The starting design is an antibody Fv that sits against the strands and a neighbouring helix of a Paenibacillus YolD-like protein.

Starting design: VH: QVQLQESGAEVMKPGASVKISCKATGYEHIDFLSEWVKQRPGHGLEWIGEILYIIGRIYYNEKFKGKATFTADTSSNTAYMQLSSLTSEDSAVYYCARTDLDGQYWGQGTTLTVSS VL: DIELTQSPATLSVTPGDSVSLSCRASQSVAKELHWYQQKSHESPRLLIKYASTSESGIPSRFSGSGSGTDFTLSINSVETEDFGMYFCQQMHKVPYTFGGGTKLEIK

Target: MEPKKTPRVLQKNIEFFTAALSQHLVSVWQEDPTGVYCEIGNGYIELFSSEMIRVRNQNGTQSHYDRNITMFQLITKDQPI

Predicted structure:
């Protein structure tokens, strides 16, 4: 039985900084009205603060997410969605 | 207290180049961006572009590619915009703005007059 | 480019009136829409960010609403210091275009 990888959720500023510098693809998740996390986007982190995260979407647009209600996960090549 | 100080007003001849500076004081954060905006009477506000310091990325409005060039000196906390091949259409007030996602700050504006 | 159409172009009011300013985008900008005030001989001042979030230090009489293509800035009980130009800006897609502005003036 292969051990499952734990999702790499970004929480600390150094993790956001590193993801931005490396331009690592992230998935973006928020709770739906029933409390279930759903993926609402993906892209590359360009800026962050204690409150907000700027993501450059793969279509070239940008979105800003409230950091307090949004979960960001690193996307790896070994785990297709 | 953050303040943005732009370089002073310029009067230039057609065909020349000018470099406008935007110095930030009271701000020591490097994970922000600088933006540049043009304002002319009758043409409103035009976004020229932005430079993101942390990742070293520049986004230009296509209208200003070849016209505007952004540089920065992080050691002096100063952003620069160079405008080349000046024409009368470049006469305007130019603003710099800086954003860290907690706030936005604007320079006082630099008036550029291009006349023969 | 995403075009932003502001209406009306001019709004003449008496202090104490409540007003709404419209900004309509040519395509969806999600909630990436910001409102600025500019008084004569001054730099723009950010009022509302992300369609509905007040910038720090902005009086509560200013509020924003909308998403997608239709956005509104509301000023409840206009004060004399509120007269000037109001611009919307989308920051969803490069170039981050501005609307043409609404002039708020005393009647």
């Amino acid at each position: 039985m292969e051990p499952k990888k734990t999702p790499r959720v970004l929480q600390k500023n150094i993790e956001f900084f590193t993801a931005a510098l490396s331009q690592h693809l992230v998935s973006v998740w928020q709770e739906d009205p029933t409390g279930v996390y759903c993926e609402i986007g993906n892209g590359y982190i360009e800026l962050f603060s204690s409150e907000m995260i700027r993501v450059r979407n793969q279509n070239g647009t940008q979105s800003h997410y409230d950091r307090n209600i949004t979960m960001f996960q690193l996307i790896t090549k070994d785990q297709p969605i | 207290q953050v303040q943005l100080q732009e370089s002073g007003a310029e009067v230039m001849k057609p065909g020349a180049s000018v470099k406008i500076s935007c110095k930030a004081t009271g701000y020591e954060h490097i994970d922000f961006l600088s933006e540049w905006v043009k304002q002319r009477p009758g043409h409103g506000l035009e976004w020229i572009g932005e430079i993101l310091y942390i990742i070293g990325r520049i986004y230009y409005n296509e209208k200003f590619k070849g016209k505007a060039t952004f540089t920065a000196d992080t050691s002096s906390n100063t952003a620069y915009m160079q405008l080349s091949s000046l024409t009368s259409e470049d006469s305007a007030v130019y603003y710099c703005a800086r954003t860290d996602l907690d706030g936005q700050y604007w320079g006082q504006g630099t008036t550029l007059t291009v006349s023969s | 480019d995403i075009e932003l159409t502001q209406s009306p172009a001019t709004l003449s009011v008496t202090p104490g009136d409540s007003v709404s300013l419209s900004c309509r985008a040519s395509q969806s900008v999600a909630k990436e829409l910001h409102w600025y005030q500019q008084k004569s001989h001054e730099s723009p001042r950010l009022l509302i960010k992300y369609a509905s979030t007040s910038e720090s230090g902005i009086p509560s009489r200013f509020s924003g609403s909308g998403s997608g293509t239709d956005f509104t800035l509301s000023i409840n009980s206009v004060e004399t210091e509120d007269f000037g130009m109001y611009f919307c800006q989308q920051m969803h897609k490069v170039p981050y275009t501005f609307g043409g502005g609404t002039k708020l003036e005393i009647k």

With each chain numbered sequentially, heavy-chain loops cover target Glu46, Leu47 and Phe48 and reach helical Phe17 and Ala20, while light-chain loops lie along target Thr61 to His64. All structures and binding changes here are computed predictions, untested by experiment.

What does heavy-chain Arg57→Asp / light-chain Glu32→Tyr do? The arginine salt-bridges target Glu46 and hydrogen-bonds to Gln23; the glutamate hydrogen-bonds to target His64.

Result: Predicted affinity falls sharply, and the mutant cannot be placed reliably. An acid facing target Glu46 may be repelled, though either replacement could be responsible.

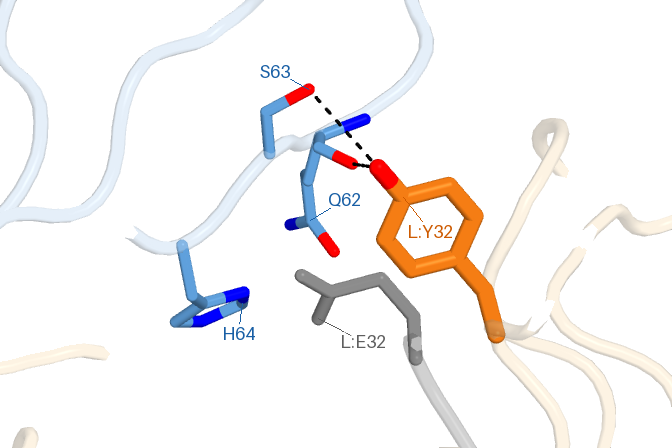
Light-chain Glu32→Tyr, old side chain gray and new orange, with target Gln62, Ser63 and His64 in blue. Only one of the repeated predictions is pictured each time, with dashes for its possible hydrogen bonds; the text goes by what most predictions agree on, which may be fewer bonds.

How does heavy-chain Leu33→Asn / Leu52→Phe fare? These leucines rest against target Leu47 and Glu46, respectively.

Result: A predicted loss. Both contacts persist and the phenylalanine also reaches target Leu47, so the contacts do not explain it.

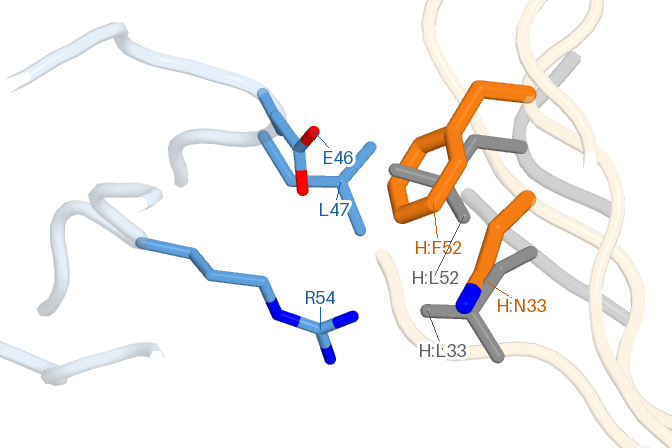
Heavy-chain Leu33→Asn / Leu52→Phe near target Glu46, Leu47 and Arg54.

What follows from heavy-chain Glu50→Trp / Leu101→Asn with light-chain Glu32→Gln / Met91→Thr? Heavy-chain Glu50 salt-bridges target Arg54, and the leucine nestles among target Leu47, Phe48, Met52 and His64. The light-chain pair hydrogen-bond to target His64 and Gln62.

Result: A large predicted loss, with no dependable model of the complex. Removing a salt bridge and making a hydrophobic contact polar are both plausible causes.

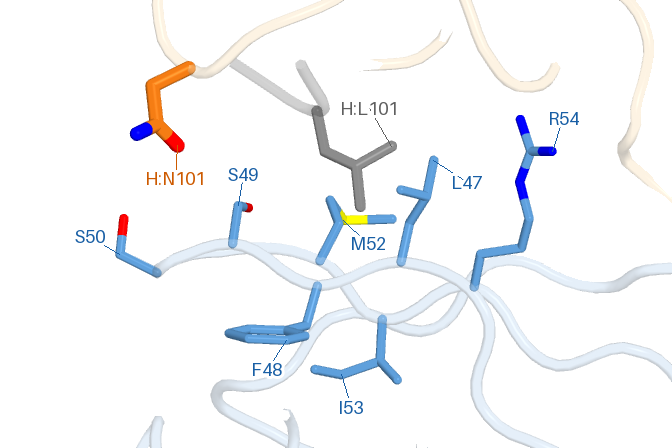
Heavy-chain Leu101→Asn, overlaid on the earlier pose, near target Leu47, Phe48 and Met52.

What about heavy-chain Asp31→Gly / Ile54→Tyr / Tyr59→Asp with light-chain Tyr96→Ala? In order, the original residues graze target Leu47 and Phe48, touch Phe17, hydrogen-bond to Glu46 and Arg56, and hydrogen-bond to Arg56 and Gln62.

Result: Predicted affinity is about unchanged, and the starting design stays. The new tyrosine spreads over target Phe17, Ala20 and Leu21, and the new aspartate pairs with target Arg56, perhaps offsetting the lost hydrogen bonds.

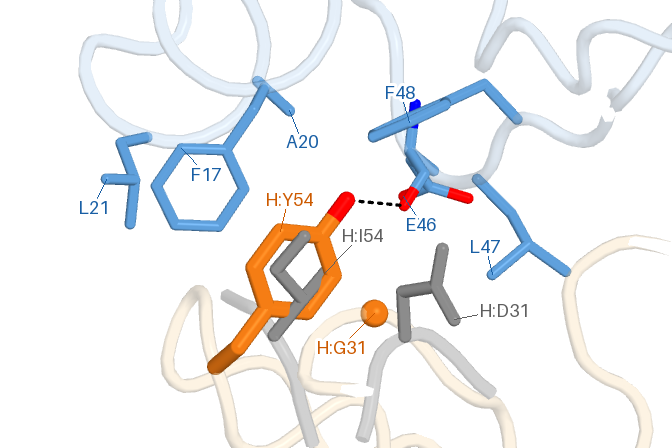
Heavy-chain Asp31→Gly / Ile54→Tyr near target Phe17, Ala20, Leu21 and Leu47.

How does heavy-chain Tyr59→Arg / light-chain Tyr50→Gly compare? The first tyrosine hydrogen-bonds to target Glu46 and Arg56; the second lies against target Met52 and His64.

Result: This mutant is expected to be a weaker binder. The arginine sits near target Arg56, probably meeting repulsion, and glycine cannot supply the ring's packing.

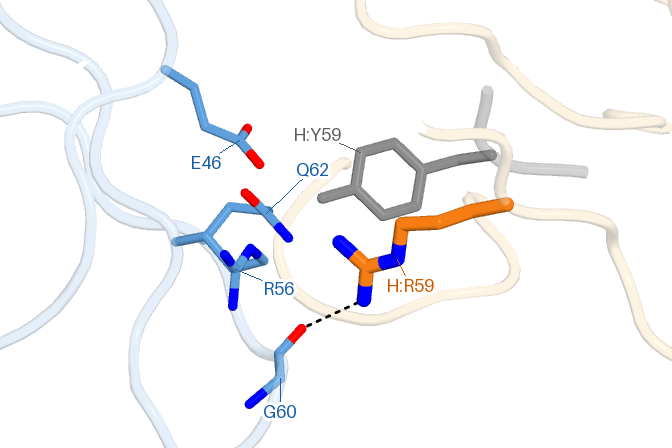
Heavy-chain Tyr59→Arg near target Glu46, Arg56 and Gln62.

What happens with heavy-chain Leu52→Asp / light-chain Tyr50→Asn? The leucine touches target Glu46, the tyrosine target Met52 and His64.

Result: Predicted affinity falls steeply. The asparagine keeps the tyrosine's partners, so the likelier cause is the aspartate's negative charge beside target Glu46.

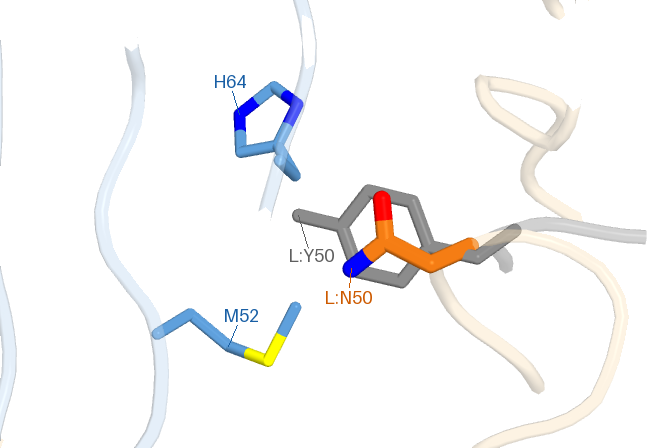
Light-chain Tyr50→Asn near target Met52 and His64.

What is the effect of heavy-chain Asp31→Ser / light-chain Met91→Leu? The aspartate only brushes target Leu47 and Phe48; the methionine's backbone hydrogen-bonds to target Gln62.

Result: A predicted gain, making this the best design so far, with both replacements carried forward. The serine packs against target Phe48 and hydrogen-bonds to its backbone, while the leucine keeps the bond to target Gln62. A small, neutral hydrogen-bonding group may suit this strand, though neither replacement is tested alone.

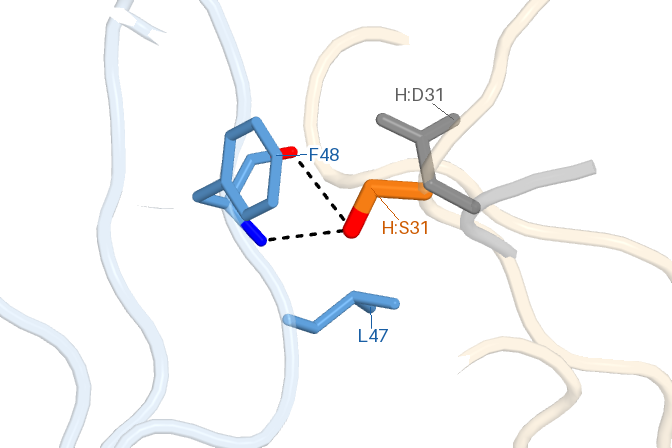
Heavy-chain Asp31→Ser near target Leu47 and Phe48.

Where does heavy-chain Arg57→His / Tyr59→Glu with light-chain Glu32→Leu / Lys93→His lead? Both heavy-chain residues bond to target Glu46, the light-chain glutamate bonds to target His64, and the lysine skims target Thr61.

Result: A much weaker binder is expected than the best design so far. The antibody shifts, and both new heavy-chain residues engage target Arg56 but miss Glu46. The leucine touches target His64 without hydrogen bonding. Losing these polar anchors probably matters.

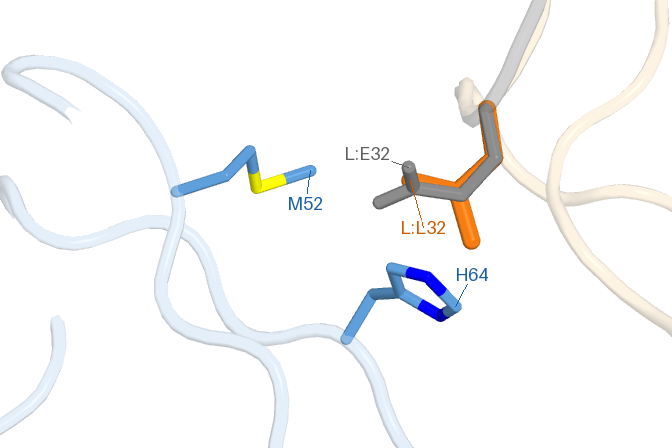
Light-chain Glu32→Leu near target Met52 and His64, with the earlier binder overlaid on the new pose.

What comes of heavy-chain His29→Leu / Tyr59→Met / Asp100→Tyr with light-chain Leu91→His? Originally, the histidine has no lasting contact, the tyrosine bonds to target Glu46 and Arg56, the aspartate grazes target Phe48 and Ser49, and the leucine's backbone bonds to target Gln62.

Result: A large predicted loss. The methionine scarcely reaches target Arg56. The new tyrosine bonds to the backbone of target Phe48, but heavy-chain Ser31 loses its hold there, suggesting a poor trade.

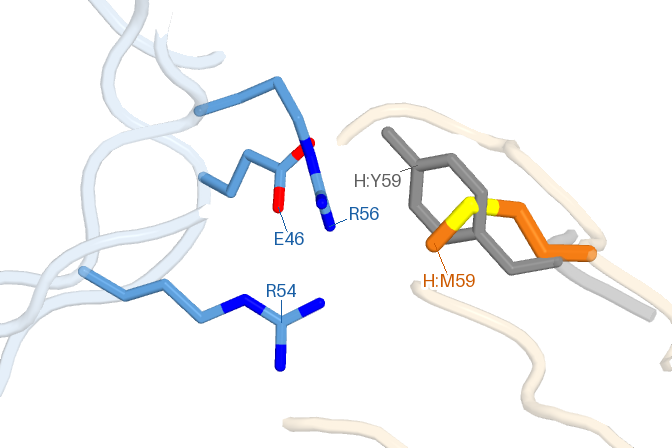
Heavy-chain Tyr59→Met near target Glu46, Arg54 and Arg56.

How does heavy-chain Ile30→Lys / Ser31→Ala / Glu50→Asp with light-chain Leu91→Tyr perform? The isoleucine and serine contact target Phe48, the glutamate pairs with target Arg54, and the leucine's backbone bonds to target Gln62.

Result: Predicted affinity falls a long way. The light-chain bond survives, but the grip on target Phe48 loosens and the salt bridge disappears, presumably because aspartate is too short.

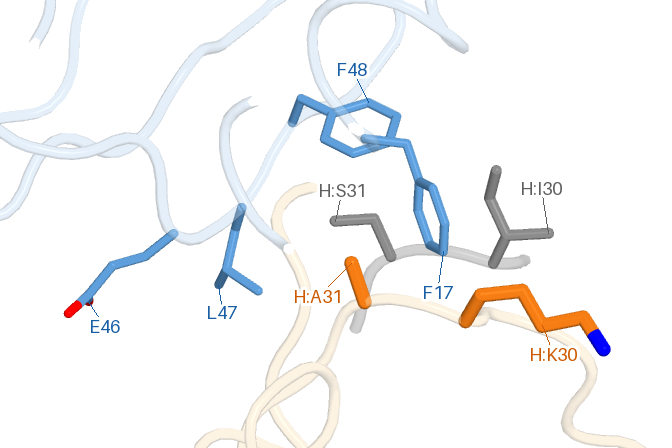
Heavy-chain Ile30→Lys / Ser31→Ala near target Phe17, Leu47 and Phe48.

What does heavy-chain His29→Thr / light-chain Tyr96→Gly change? The histidine makes no regular contact; the tyrosine hydrogen-bonds to target Arg56 and Gln62.

Result: Predicted affinity falls. Neither new residue engages the target, so the missing tyrosine contacts are the likely cost.

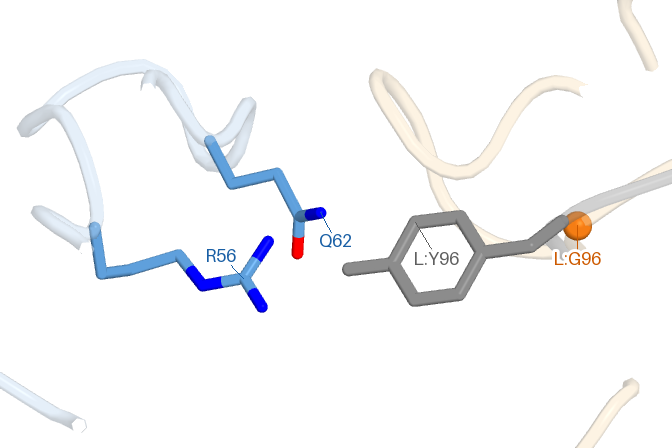
Light-chain Tyr96→Gly near target Arg56 and Gln62.

What about heavy-chain His29→Trp / Ile55→Tyr / Asp102→Gln with light-chain Val94→Glu? The isoleucine touches target Ala20 and Glu46, the aspartate hydrogen-bonds to target Ser49 and Ser50, and the others lack stable contacts.

Result: The mutant is expected to be a far weaker binder. The tyrosine bonds to target Glu46 and the glutamate to target Arg56, but the glutamine lets go of the serines and other contacts slip. No single cause stands out.

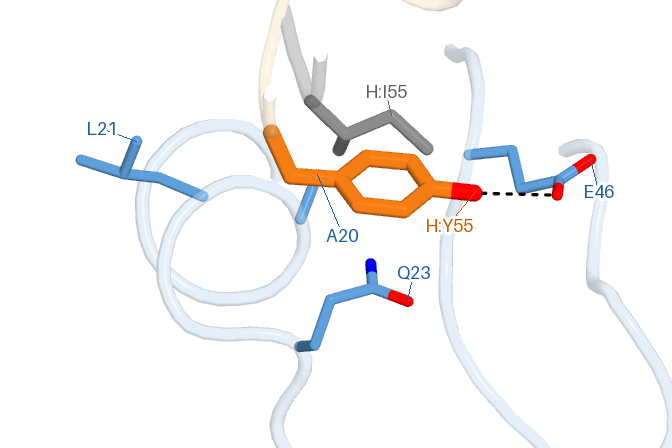
Heavy-chain Ile55→Tyr near target Ala20, Leu21, Gln23 and Glu46.

How does heavy-chain Ile30→Leu / Ser31→Asn / Leu52→Asp with light-chain Leu91→Asp fare? The isoleucine and serine meet target Phe48, the heavy-chain leucine target Glu46, and the light-chain leucine target Gln62.

Result: A large predicted loss, although the asparagine bonds to the target backbone and the light-chain aspartate pairs with target Arg54. Heavy-chain Asp52 and Glu50 both lie near target Glu46, again suggesting repulsion.

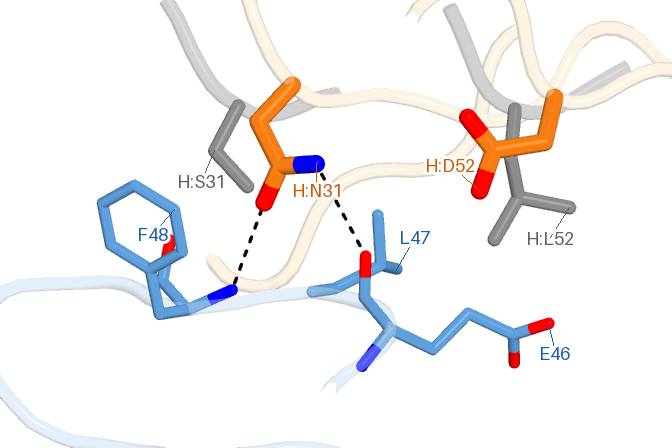
Heavy-chain Ser31→Asn / Leu52→Asp near target Glu46, Leu47 and Phe48.

What follows from heavy-chain Ile55→Thr / Thr99→Ile / Asp102→Leu with light-chain Tyr96→Phe? In order, the old residues touch target Ala20 and Glu46, graze Leu47, bond to Ser49 and Ser50, and bond to Arg56 and Gln62.

Result: Predicted affinity holds roughly level, and the mutant is not kept. The leucine rests against target Ser49 and Glu51, the phenylalanine against target Gln62, so packing may substitute for hydrogen bonds.

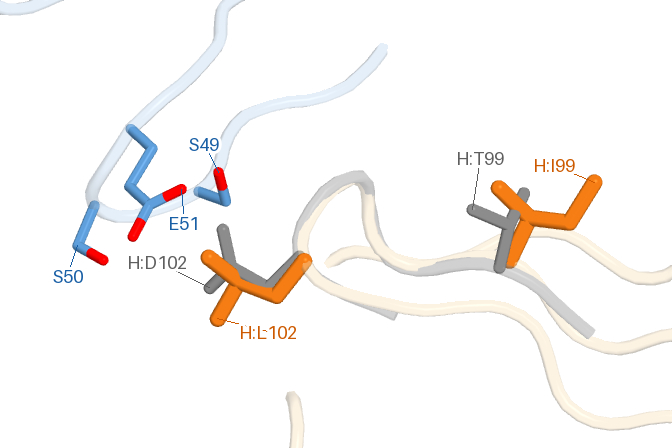
Heavy-chain Thr99→Ile / Asp102→Leu near target Ser49, Ser50 and Glu51.

What happens with heavy-chain Glu28→Lys / Ser34→Asp / Thr99→Asp and light-chain Val29→Ile? The threonine brushes target Leu47; the rest have no consistent contact.

Result: Predicted affinity rises, and all these replacements enter the best design so far. None adds a direct contact. Elsewhere, heavy-chain Leu52 gains target Leu47, while heavy-chain Arg57 releases target Gln23. The contacts offer little explanation; an indirect effect on loop shape is possible.

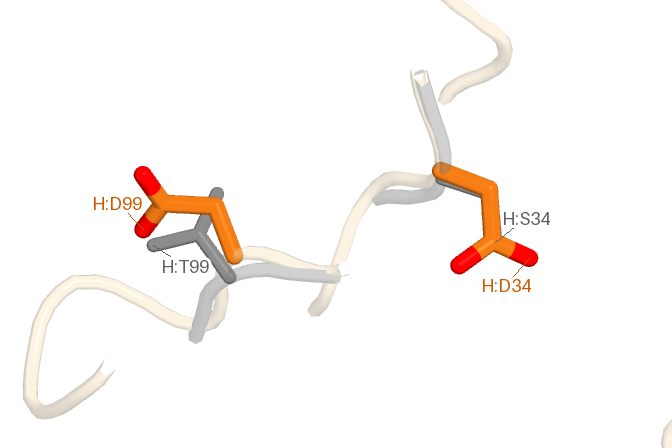
Heavy-chain Ser34→Asp / Thr99→Asp, with no target residue near enough to draw.

How does heavy-chain Ser31→Pro / Leu101→Ile compare? The serine bonds to the backbone of target Phe48; the leucine sits among target Leu47, Phe48, Met52 and Ile53.

Result: The predicted loss is large. The proline loses contact, and the isoleucine reaches only target Ser49. Proline cannot donate a hydrogen bond, and isoleucine's different branching may fit the hydrophobic patch poorly.

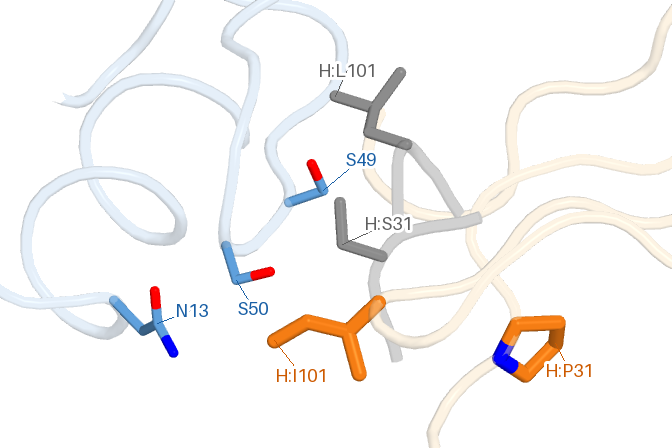
Heavy-chain Ser31→Pro / Leu101→Ile near target Asn13, Ser49 and Ser50, with the earlier binder overlaid on the new pose.

The best design overall carries heavy-chain Glu28→Lys / Asp31→Ser / Ser34→Asp / Thr99→Asp and light-chain Val29→Ile / Met91→Leu. It is expected to be a much stronger binder than the starting design.

Final design: VH: QVQLQESGAEVMKPGASVKISCKATGYKHISFLDEWVKQRPGHGLEWIGEILYIIGRIYYNEKFKGKATFTADTSSNTAYMQLSSLTSEDSAVYYCARDDLDGQYWGQGTTLTVSS VL: DIELTQSPATLSVTPGDSVSLSCRASQSIAKELHWYQQKSHESPRLLIKYASTSESGIPSRFSGSGSGTDFTLSINSVETEDFGMYFCQQLHKVPYTFGGGTKLEIK

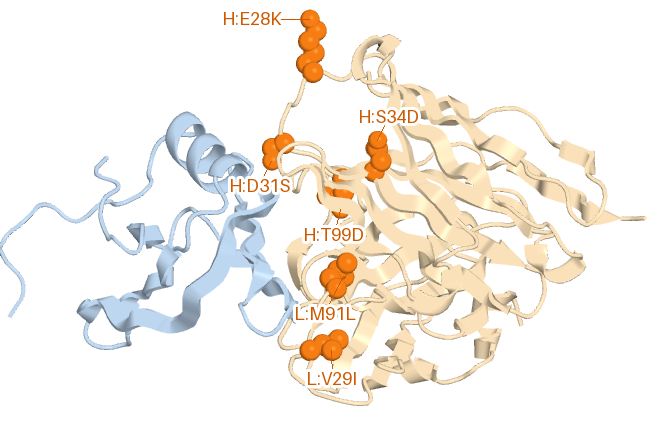
The final complex, target pale blue and binder pale orange, with side chains that differ from the start as orange spheres.

Because replacements always come in groups, lessons about single positions are inferences. The predictions favor a hydrophobic centre: heavy-chain Leu101, Leu33 and Leu52 around target Leu47, with heavy-chain Ile30, Ile54 and Ile55 against the helix. At its edge, they favor small, neutral heavy-chain Ser31 bonding to the backbone of target Phe48.

Around this centre they favor matched polar partners: heavy-chain Glu50 for target Arg54, heavy-chain Arg57 for target Glu46, and light-chain Glu32 for target His64. Aromatic rings complete the interface, with heavy-chain Tyr59 on target Glu46 and Arg56, light-chain Tyr50 on target Met52 and His64, and light-chain Tyr96 on target Gln62. Heavy-chain Tyr59 and Asp102 and light-chain Tyr96 appear replaceable when other contacts compensate.

The predictions argue against placing an acid beside target Glu46, putting arginine at heavy-chain position 59, shortening heavy-chain Glu50, changing the shape or polarity of heavy-chain Leu101, or reducing interface tyrosines to glycine.